Q: What surface does this nanobody cover on its target, a Cro/C1-type HTH DNA-binding domain-containing protein from Negativicutes?

Target: MHVEKTATWGGECMTNTVELEIAIIRAGLRKKQVAEALGITKEGLRLKMNNKTEFTASEIATLYKLLNLNFESQQKIFFTQSVE

Starting nanobody: QVQLVESGGGLVQAGGSLRLSCAASGFTIRNSYKRWYRQAPGKEREWVAAITGSDGSTYYADSVKGRFTISRDNAKNTVYLQMNSLKPEDTAVYYCNVERQKSIYGYDNYWGQGTQVTVSA

Backbone model:
Amino acid sequence: MHVEKTATWGGECMTNTVELEIAIIRAGLRKKQVAEALGITKEGLRLKMNNKTEFTASEIATLYKLLNLNFESQQKIFFTQSVE
Amino acid sequence: QVQLVESGGGLVQAGGSLRLSCAASGFTIRNSYKRWYRQAPGKEREWVAAITGSDGSTYYADSVKGRFTISRDNAKNTVYLQMNSLKPEDTAVYYCNVERQKSIYGYDNYWGQGTQVTVSA
Repeated sequence: MHVEKTATWGGECMTNTVELEIAIIRAGLRKKQVAEALGITKEGLRLKMNNKTEFTASEIATLYKLLNLNFESQQKIFFTQSVE
Repeated sequence: QVQLVESGGGLVQAGGSLRLSCAASGFTIRNSYKRWYRQAPGKEREWVAAITGSDGSTYYADSVKGRFTISRDNAKNTVYLQMNSLKPEDTAVYYCNVERQKSIYGYDNYWGQGTQVTVSA
């Protein structure tokens, strides 16, 4: 693959825990069901939601579809710290 | 003016099959996010299945994987839930939900009235 289209992919992806919890509640899902869709354990999901580990790009893409996130929600939930 | 109507519920013996339908009127479901939920008496509503408007990807609760199939017919403006190998634990009122992204922060959610599914032992 050539150059990444944005500097924000993959590296220091942060999760807004509160915004993600809101999106899960809006979708009428439980954290167990989110974990199942991602192929991880509930504890694995807890760690990722609290920024102890990172979501992979594939996991983020699944969340976009599973939770029907509009573009702004995607940006509010998953954000990156700028690299200078 | 916008309406979702579920049908196809009923009484069936364990191991049987039912097909639920959710017909939409007043709007087009093609690009909307479609979901089925269910609620048994005295329990919280739980998610069952979803199909995306974007690429038709499907998602299922673990309790129904391999037994239930969500689908849609865009020409008929209808969402389906094919339920096979039914168990008494599947007894619930089943609700159709359609969600449309409205703006950068907004969503419209439409719900049907529900259809009763009863699975006898």

A: It covers helices and adjoining loops in two target stretches, R26 to E36 and K65 to E72. Numbering runs sequentially along each chain, without an antibody scheme. All structures and outcomes here are computed, with no experimental check. Each design is compared with the template, the best design up to that point.

Q: In the binder's CDR3, I104 only grazes target N70 and E72. Is I104G good or bad for binding?

A: Good, by prediction, so it enters the template. G104 just brushes target E72. Glycine may let the loop bend more comfortably, at little cost in contact.

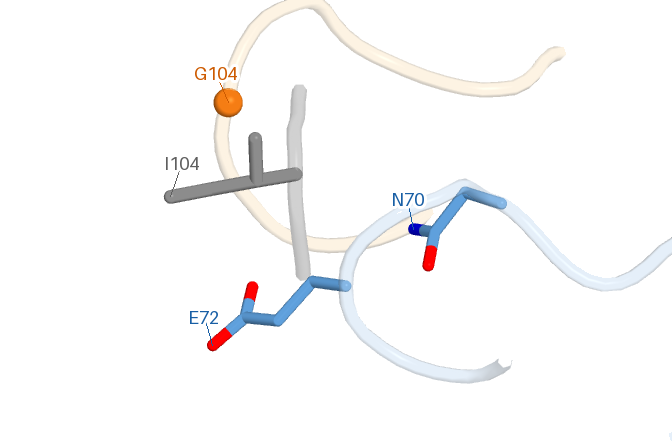
I104G near target N70 and E72, with the old side chain gray, the new residue orange and target residues blue. These views use one predicted model apiece and draw its polar contacts as dashes; the text goes by what most predictions agree on, which may be fewer bonds.

Q: Binder T52 grazes target K65, and D108 has no stable contact. Binder Q101 hydrogen-bonds to target N68 and the N68 and L69 backbone, and rests against N68 and N70. Before I order T52S/Q101S/D108E, does it hurt binding?

A: No, it is predicted to help, and all three carry forward. S52 and E108 make no lasting contact, and S101 only skims target N70. The hydrogen bonds of Q101 appear dispensable, but the contacts don't explain the gain, and no single substitution can take credit.

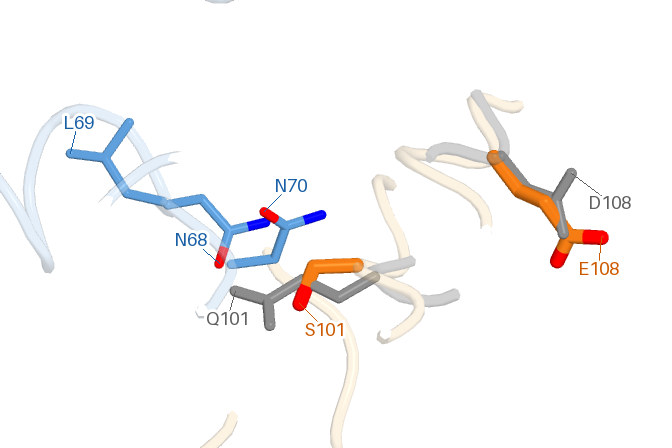
Q101S and D108E, with target N68, L69 and N70.

Q: In CDR1, binder Y33 hydrogen-bonds to the target backbone at K65 and L66 and lies against K65 and N68. Binder G104 brushes target E72, and G106 forms a backbone hydrogen bond with target N70. True or false: Y33L/G104D/G106A changes binding very little.

A: False; predicted binding deteriorates sharply, with no reliable placement on the target. Leucine cannot form tyrosine's hydrogen bonds, and replacing the glycines may strain CDR3, but these effects can't be separated.

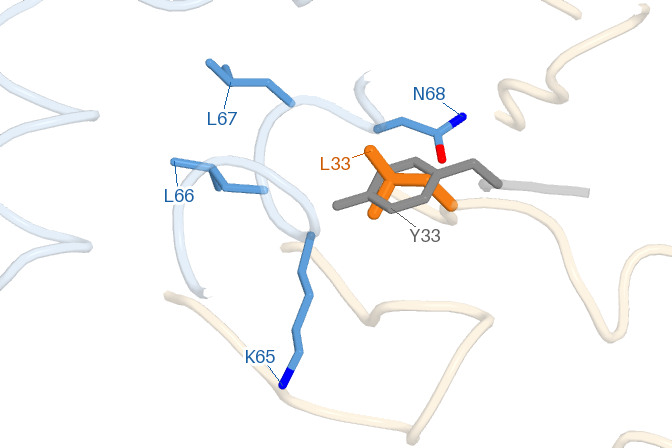
Y33L, with target K65 through N68.

Q: In CDR3, binder Y107 lies against target R26 and N70, and hydrogen-bonds to N70, S73 and the backbone of N68 and N70. Does Y107N outperform the template?

A: No, it underperforms badly in the prediction, and no trustworthy complex emerges. Asparagine is polar, but probably too short to replace the ring and reach the same partners.

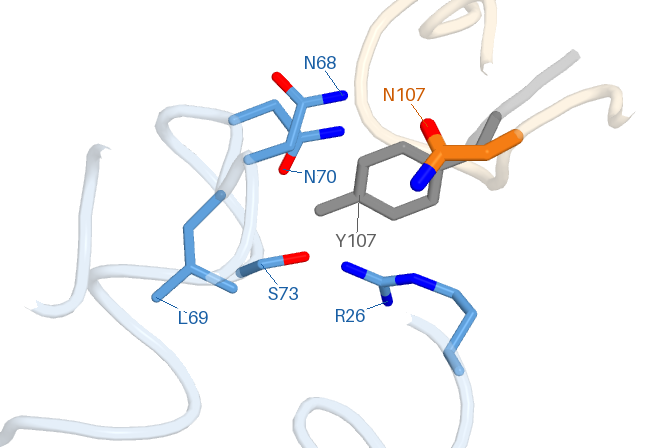
Y107N, with target R26, N68, N70 and S73.

Q: Binder E99, also in CDR3, hydrogen-bonds to target N68. Good or bad for binding: E99V?

A: Bad, with a large predicted loss and no dependable pose. Valine's side chain cannot hydrogen-bond, which likely leaves target N68 short of a partner.

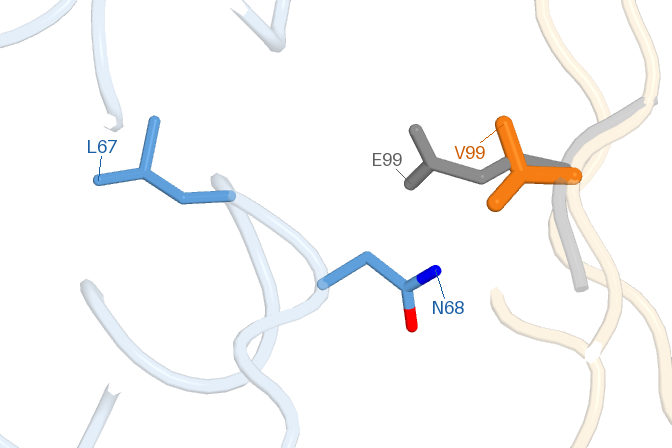
E99V laid onto the earlier design's pose, with target L67 and N68.

Q: Binder R35, in CDR1, rests on target A27. Before R35V goes on my order sheet, does it hurt binding?

A: Yes, modelled binding suffers greatly, and the nanobody's position becomes uncertain. A short, branched valine may fail to span the gap that arginine crosses.

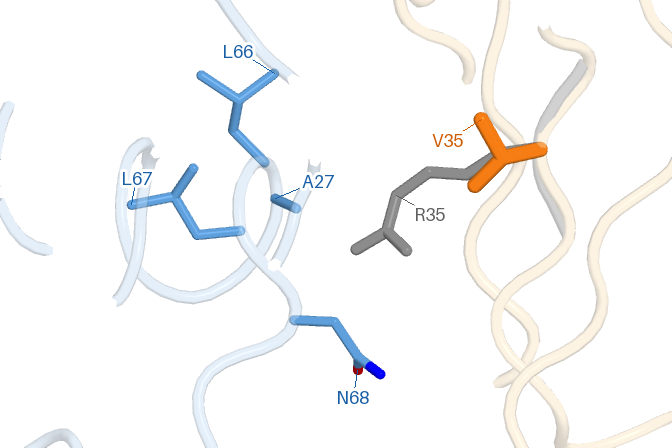
R35V overlaid on the earlier pose, with target A27 and L66 through N68.

Q: Binder G104 makes only glancing contact with target E72. True or false: G104E leaves binding much as it is.

A: False; computed binding falls steeply. E104 lightly touches target N70, F71 and E72. Its negative charge may be repelled by E72, or the loop may need glycine's flexibility.

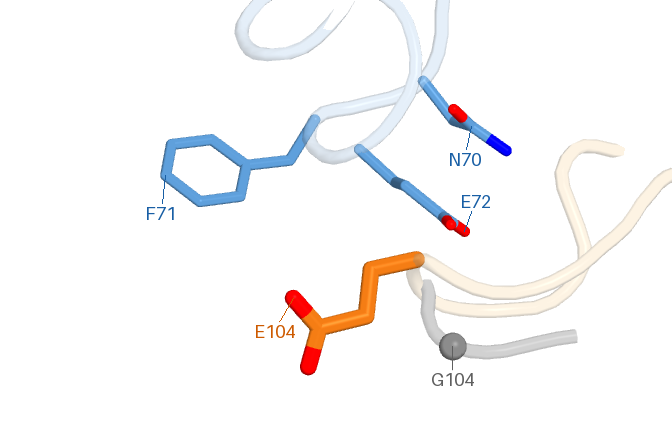
G104E, with target N70, F71 and E72.

Q: Binder Y33 hydrogen-bonds to the backbone of target K65 and L66, and Y59 in CDR2 leans on the same pair. Binder K102 has no stable contact. Does Y33R/Y59I/K102R beat the template?

A: No, it is predicted to do far worse, with no convincing bound arrangement. Arginine near target K65 could bring repulsion, and isoleucine lacks tyrosine's broad face, but the blame can't be assigned.

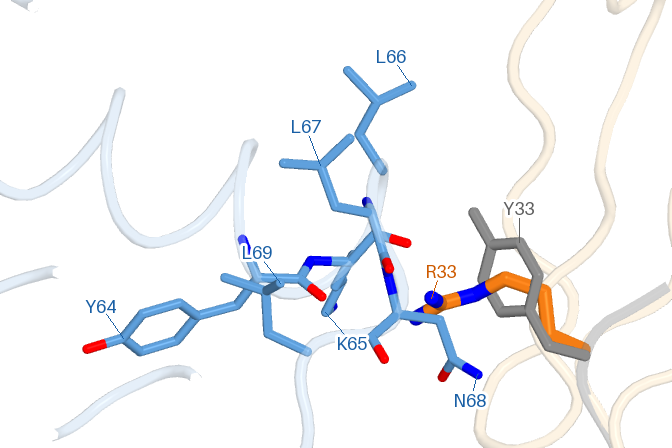
Y33R overlaid on the earlier pose, with target Y64 through L69.

Q: Binder Y59 covers target K65 and L66, G104 skims target E72, and Y107 sits against target R26 and N70. Is Y59W/G104D/Y107N good or bad?

A: Very bad for predicted binding, and the pose is unresolved. Y107N is damaging enough alone to account for this, so the design says little about tryptophan at 59.

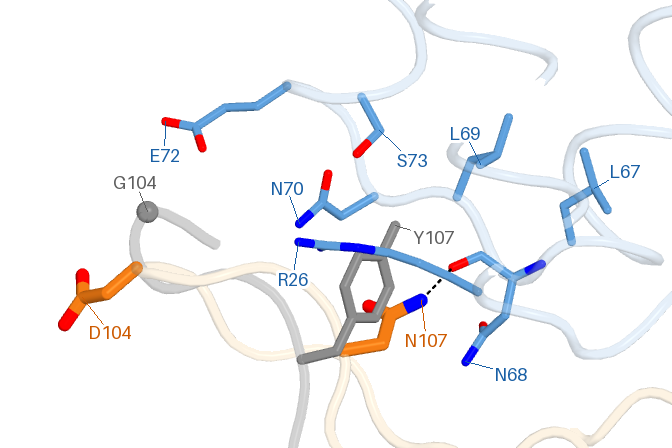
Y107N and G104D, with target residues including R26, N70 and E72.

Q: Binder Y107 lies against positively charged target R26. If I order Y107E, does binding suffer?

A: Yes, it is expected to suffer severely, and no credible complex forms. Any attraction to R26 apparently cannot replace the ring's packing and tyrosine's hydrogen bonds.

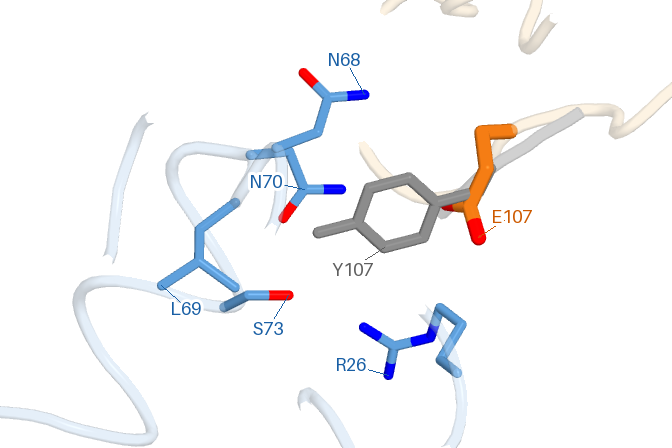
Y107E laid onto the earlier pose, with target R26, N68, N70 and S73.

Q: True or false: Y107D, replacing that same tyrosine beside target R26 and N70, makes little difference.

A: False; predicted binding is far weaker, again without a reliable pose. Aspartate fails like asparagine and glutamate, suggesting that polarity alone is insufficient here.

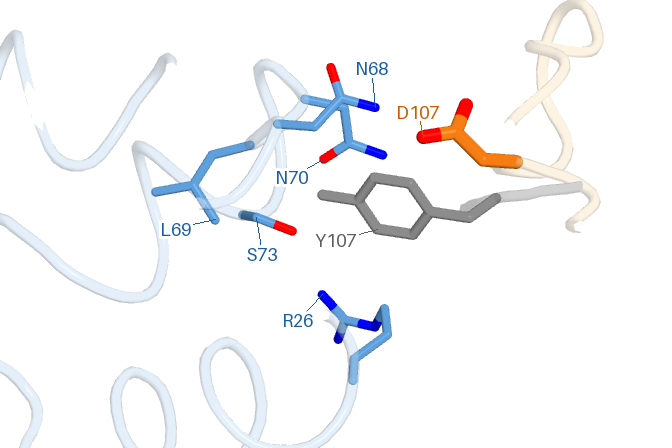
Y107D laid onto the earlier pose, with target R26, N68, N70 and S73.

Q: Binder R35 rests on target A27, while binder S101 and G104 graze target N70 and E72, respectively. Does R35I/S101G/G104L outperform the template?

A: No, it falls far behind in the prediction, and its placement is unclear. Losing R35 is a plausible cause, given R35V, though either CDR3 substitution may contribute.

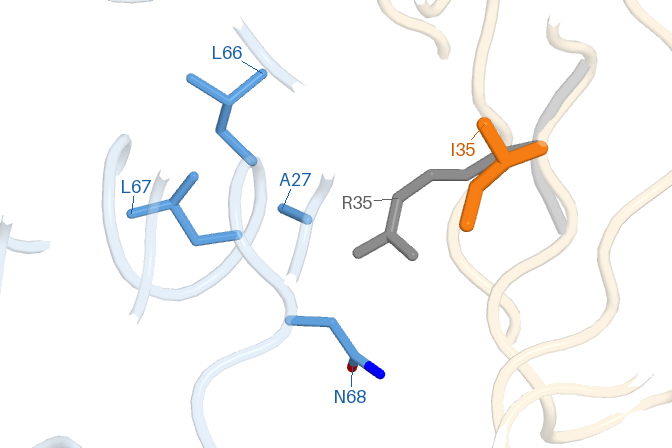
R35I overlaid on the earlier pose, with target A27 and L66 through N68.

Q: Binder Y33 hydrogen-bonds to the backbone of target K65 and L66 and presses against K65 and N68. Good or bad: Y33Q?

A: Good; predicted binding improves, and this becomes the template. Binder Q33 keeps those hydrogen bonds and the N68 contact, suggesting that polar reach matters more here than a ring. Elsewhere, binder E99 gains a backbone hydrogen bond with target N68, while binder W47 loses one with the target's own Q33.

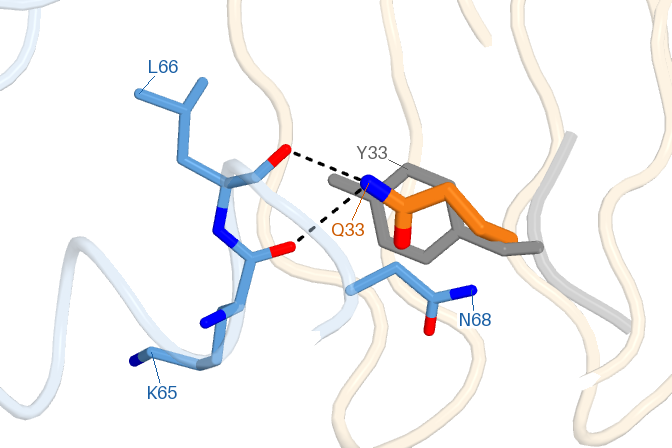
Y33Q, with target K65, L66 and N68.

Q: Binder R35 still leans on target A27. Before I order R35K, does it hurt binding?

A: Yes, computed binding suffers greatly, even though K35 keeps the charge and hydrogen-bonds to the backbone of target A27. The contacts don't explain the loss; arginine's longer side chain and flat tip may fit in a way lysine cannot.

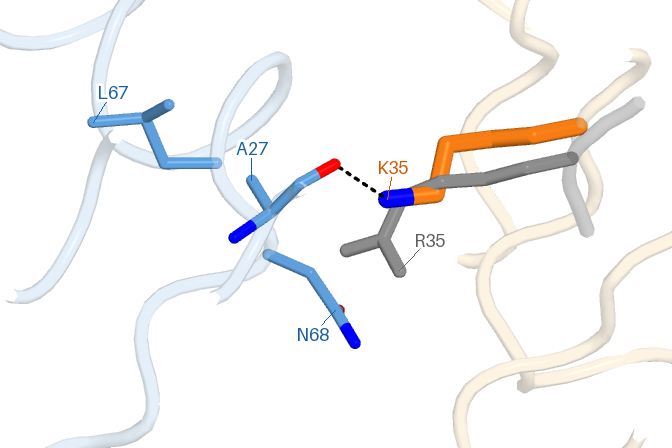
R35K, with target A27, L67 and N68.

Q: In CDR2, binder S54 just reaches target K65. True or false: S54I changes binding very little.

A: True, as modelled, and the template keeps serine. I54 settles against target K65, but the added packing brings no evident benefit.

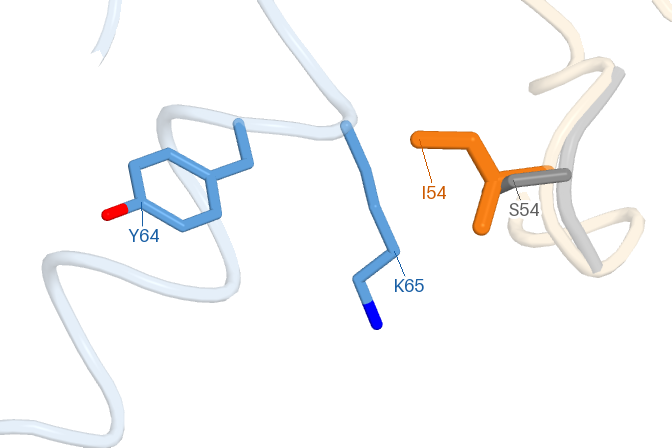
S54I, with target Y64 and K65.

Q: Binder Q33 holds the backbone of target K65 and L66 and touches N68, while binder S52 and G106 skim target K65 and N70, respectively. Does Q33G/S52G/G106Y bind better than the template?

A: No, it is predicted to bind far worse, with no well-defined complex. Glycine removes glutamine's hydrogen-bonding group, and tyrosine may crowd CDR3, but no one cause is isolated.

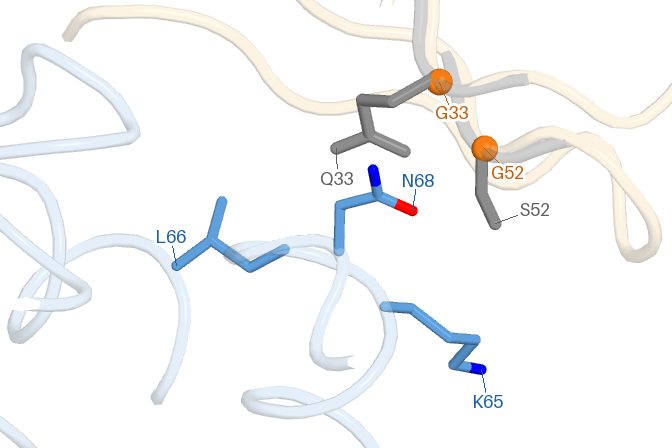
Q33G and S52G overlaid on the earlier pose, with target K65, L66 and N68.

Q: Binder D55, in CDR2, forms a salt bridge with target K65. Is D55Q good or bad for binding?

A: Bad; the predicted loss is large, and the pose is uncertain. Neutral glutamine cannot form that salt bridge, so the charge pairing probably helps anchor CDR2.

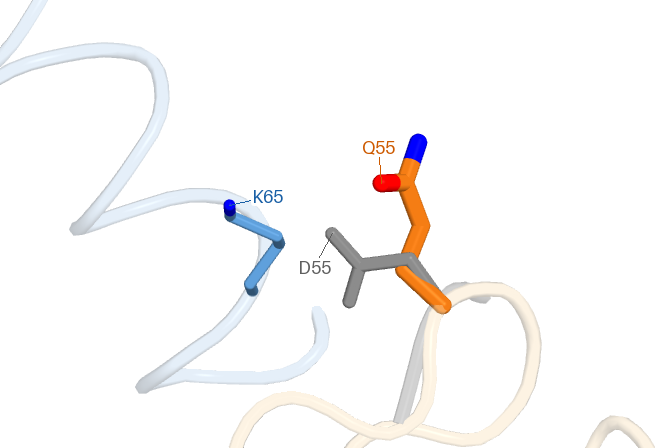
D55Q laid onto the earlier pose, with target K65.

Q: Binder G104 now has a backbone hydrogen bond with target E72, G106 brushes target N70, and Y107 engages target R26, N68, N70 and S73. Before I order G104R/G106D/Y107P, is it harmful?

A: Yes, expected binding drops heavily, leaving no dependable placement. Proline removes the aromatic ring and constrains the backbone, and the lost glycines may compound the damage, though their shares are unknown.

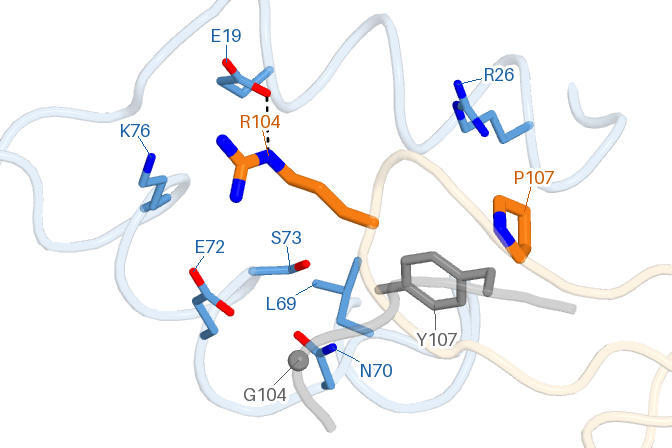
Y107P and G104R, with target residues including R26, N70, E72 and S73.

Q: Binder S54 lightly touches target K65. True or false: S54E hardly changes binding.

A: False; predicted binding deteriorates, though less drastically than with D55Q. E54 rests against target Y64 and forms no salt bridge with K65. Binder K102 and G104 gain backbone hydrogen bonds with target N70, and binder Y105 meets target S73. These added contacts don't explain the decline.

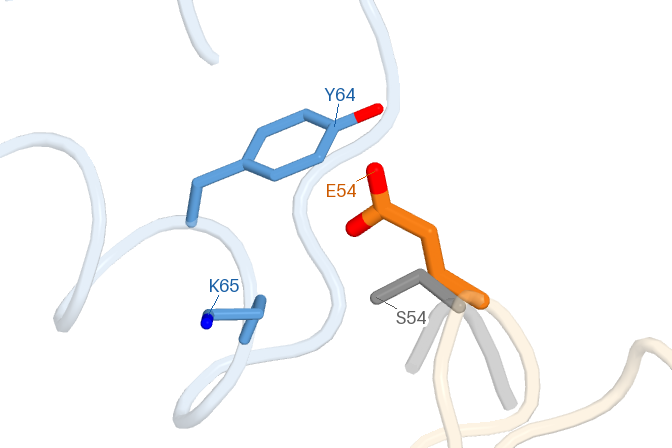
S54E, with target Y64 and K65.

Q: Which design comes out best overall?

A: The one carrying Y33Q/T52S/Q101S/I104G/D108E. It is predicted to bind far better than the starting nanobody, with a confidently modelled interface.

Its sequence: QVQLVESGGGLVQAGGSLRLSCAASGFTIRNSQKRWYRQAPGKEREWVAAISGSDGSTYYADSVKGRFTISRDNAKNTVYLQMNSLKPEDTAVYYCNVERSKSGYGYENYWGQGTQVTVSA

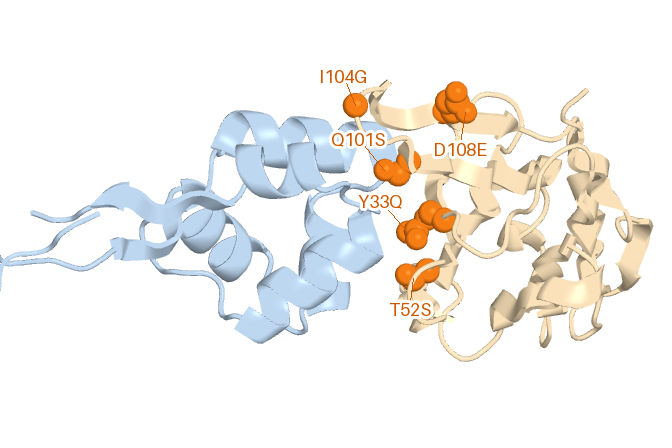
The whole final complex, with the target pale blue, the binder pale orange and side chains that differ from the start as orange spheres.

Q: What does this target want from a binder?

A: The predictions favor hydrogen bonds to its exposed backbone: from binder Q33 to target K65 and L66, from binder Y107 to target N68 and N70, and from binder Y37 to target A27. Glutamine does better than tyrosine at binder position 33, whereas 107 appears to need its ring. They also favor binder R35 against target A27, binder D55 paired with target K65, and binder E99, which hydrogen-bonds to target N68 and forms a salt bridge with R26.

Binder W47 and Y59 supply aromatic packing around target L29, K65 and L66, although neither these nor Y37 are varied alone. In the binder, glycine is preferred at 104, and 54 accepts serine or isoleucine.

The predictions argue against asparagine or acidic residues at 107, valine or even lysine at 35, valine at 99, glutamine at 55, and glutamate at 54 or 104. Extra contacts alone are no assurance of better predicted binding.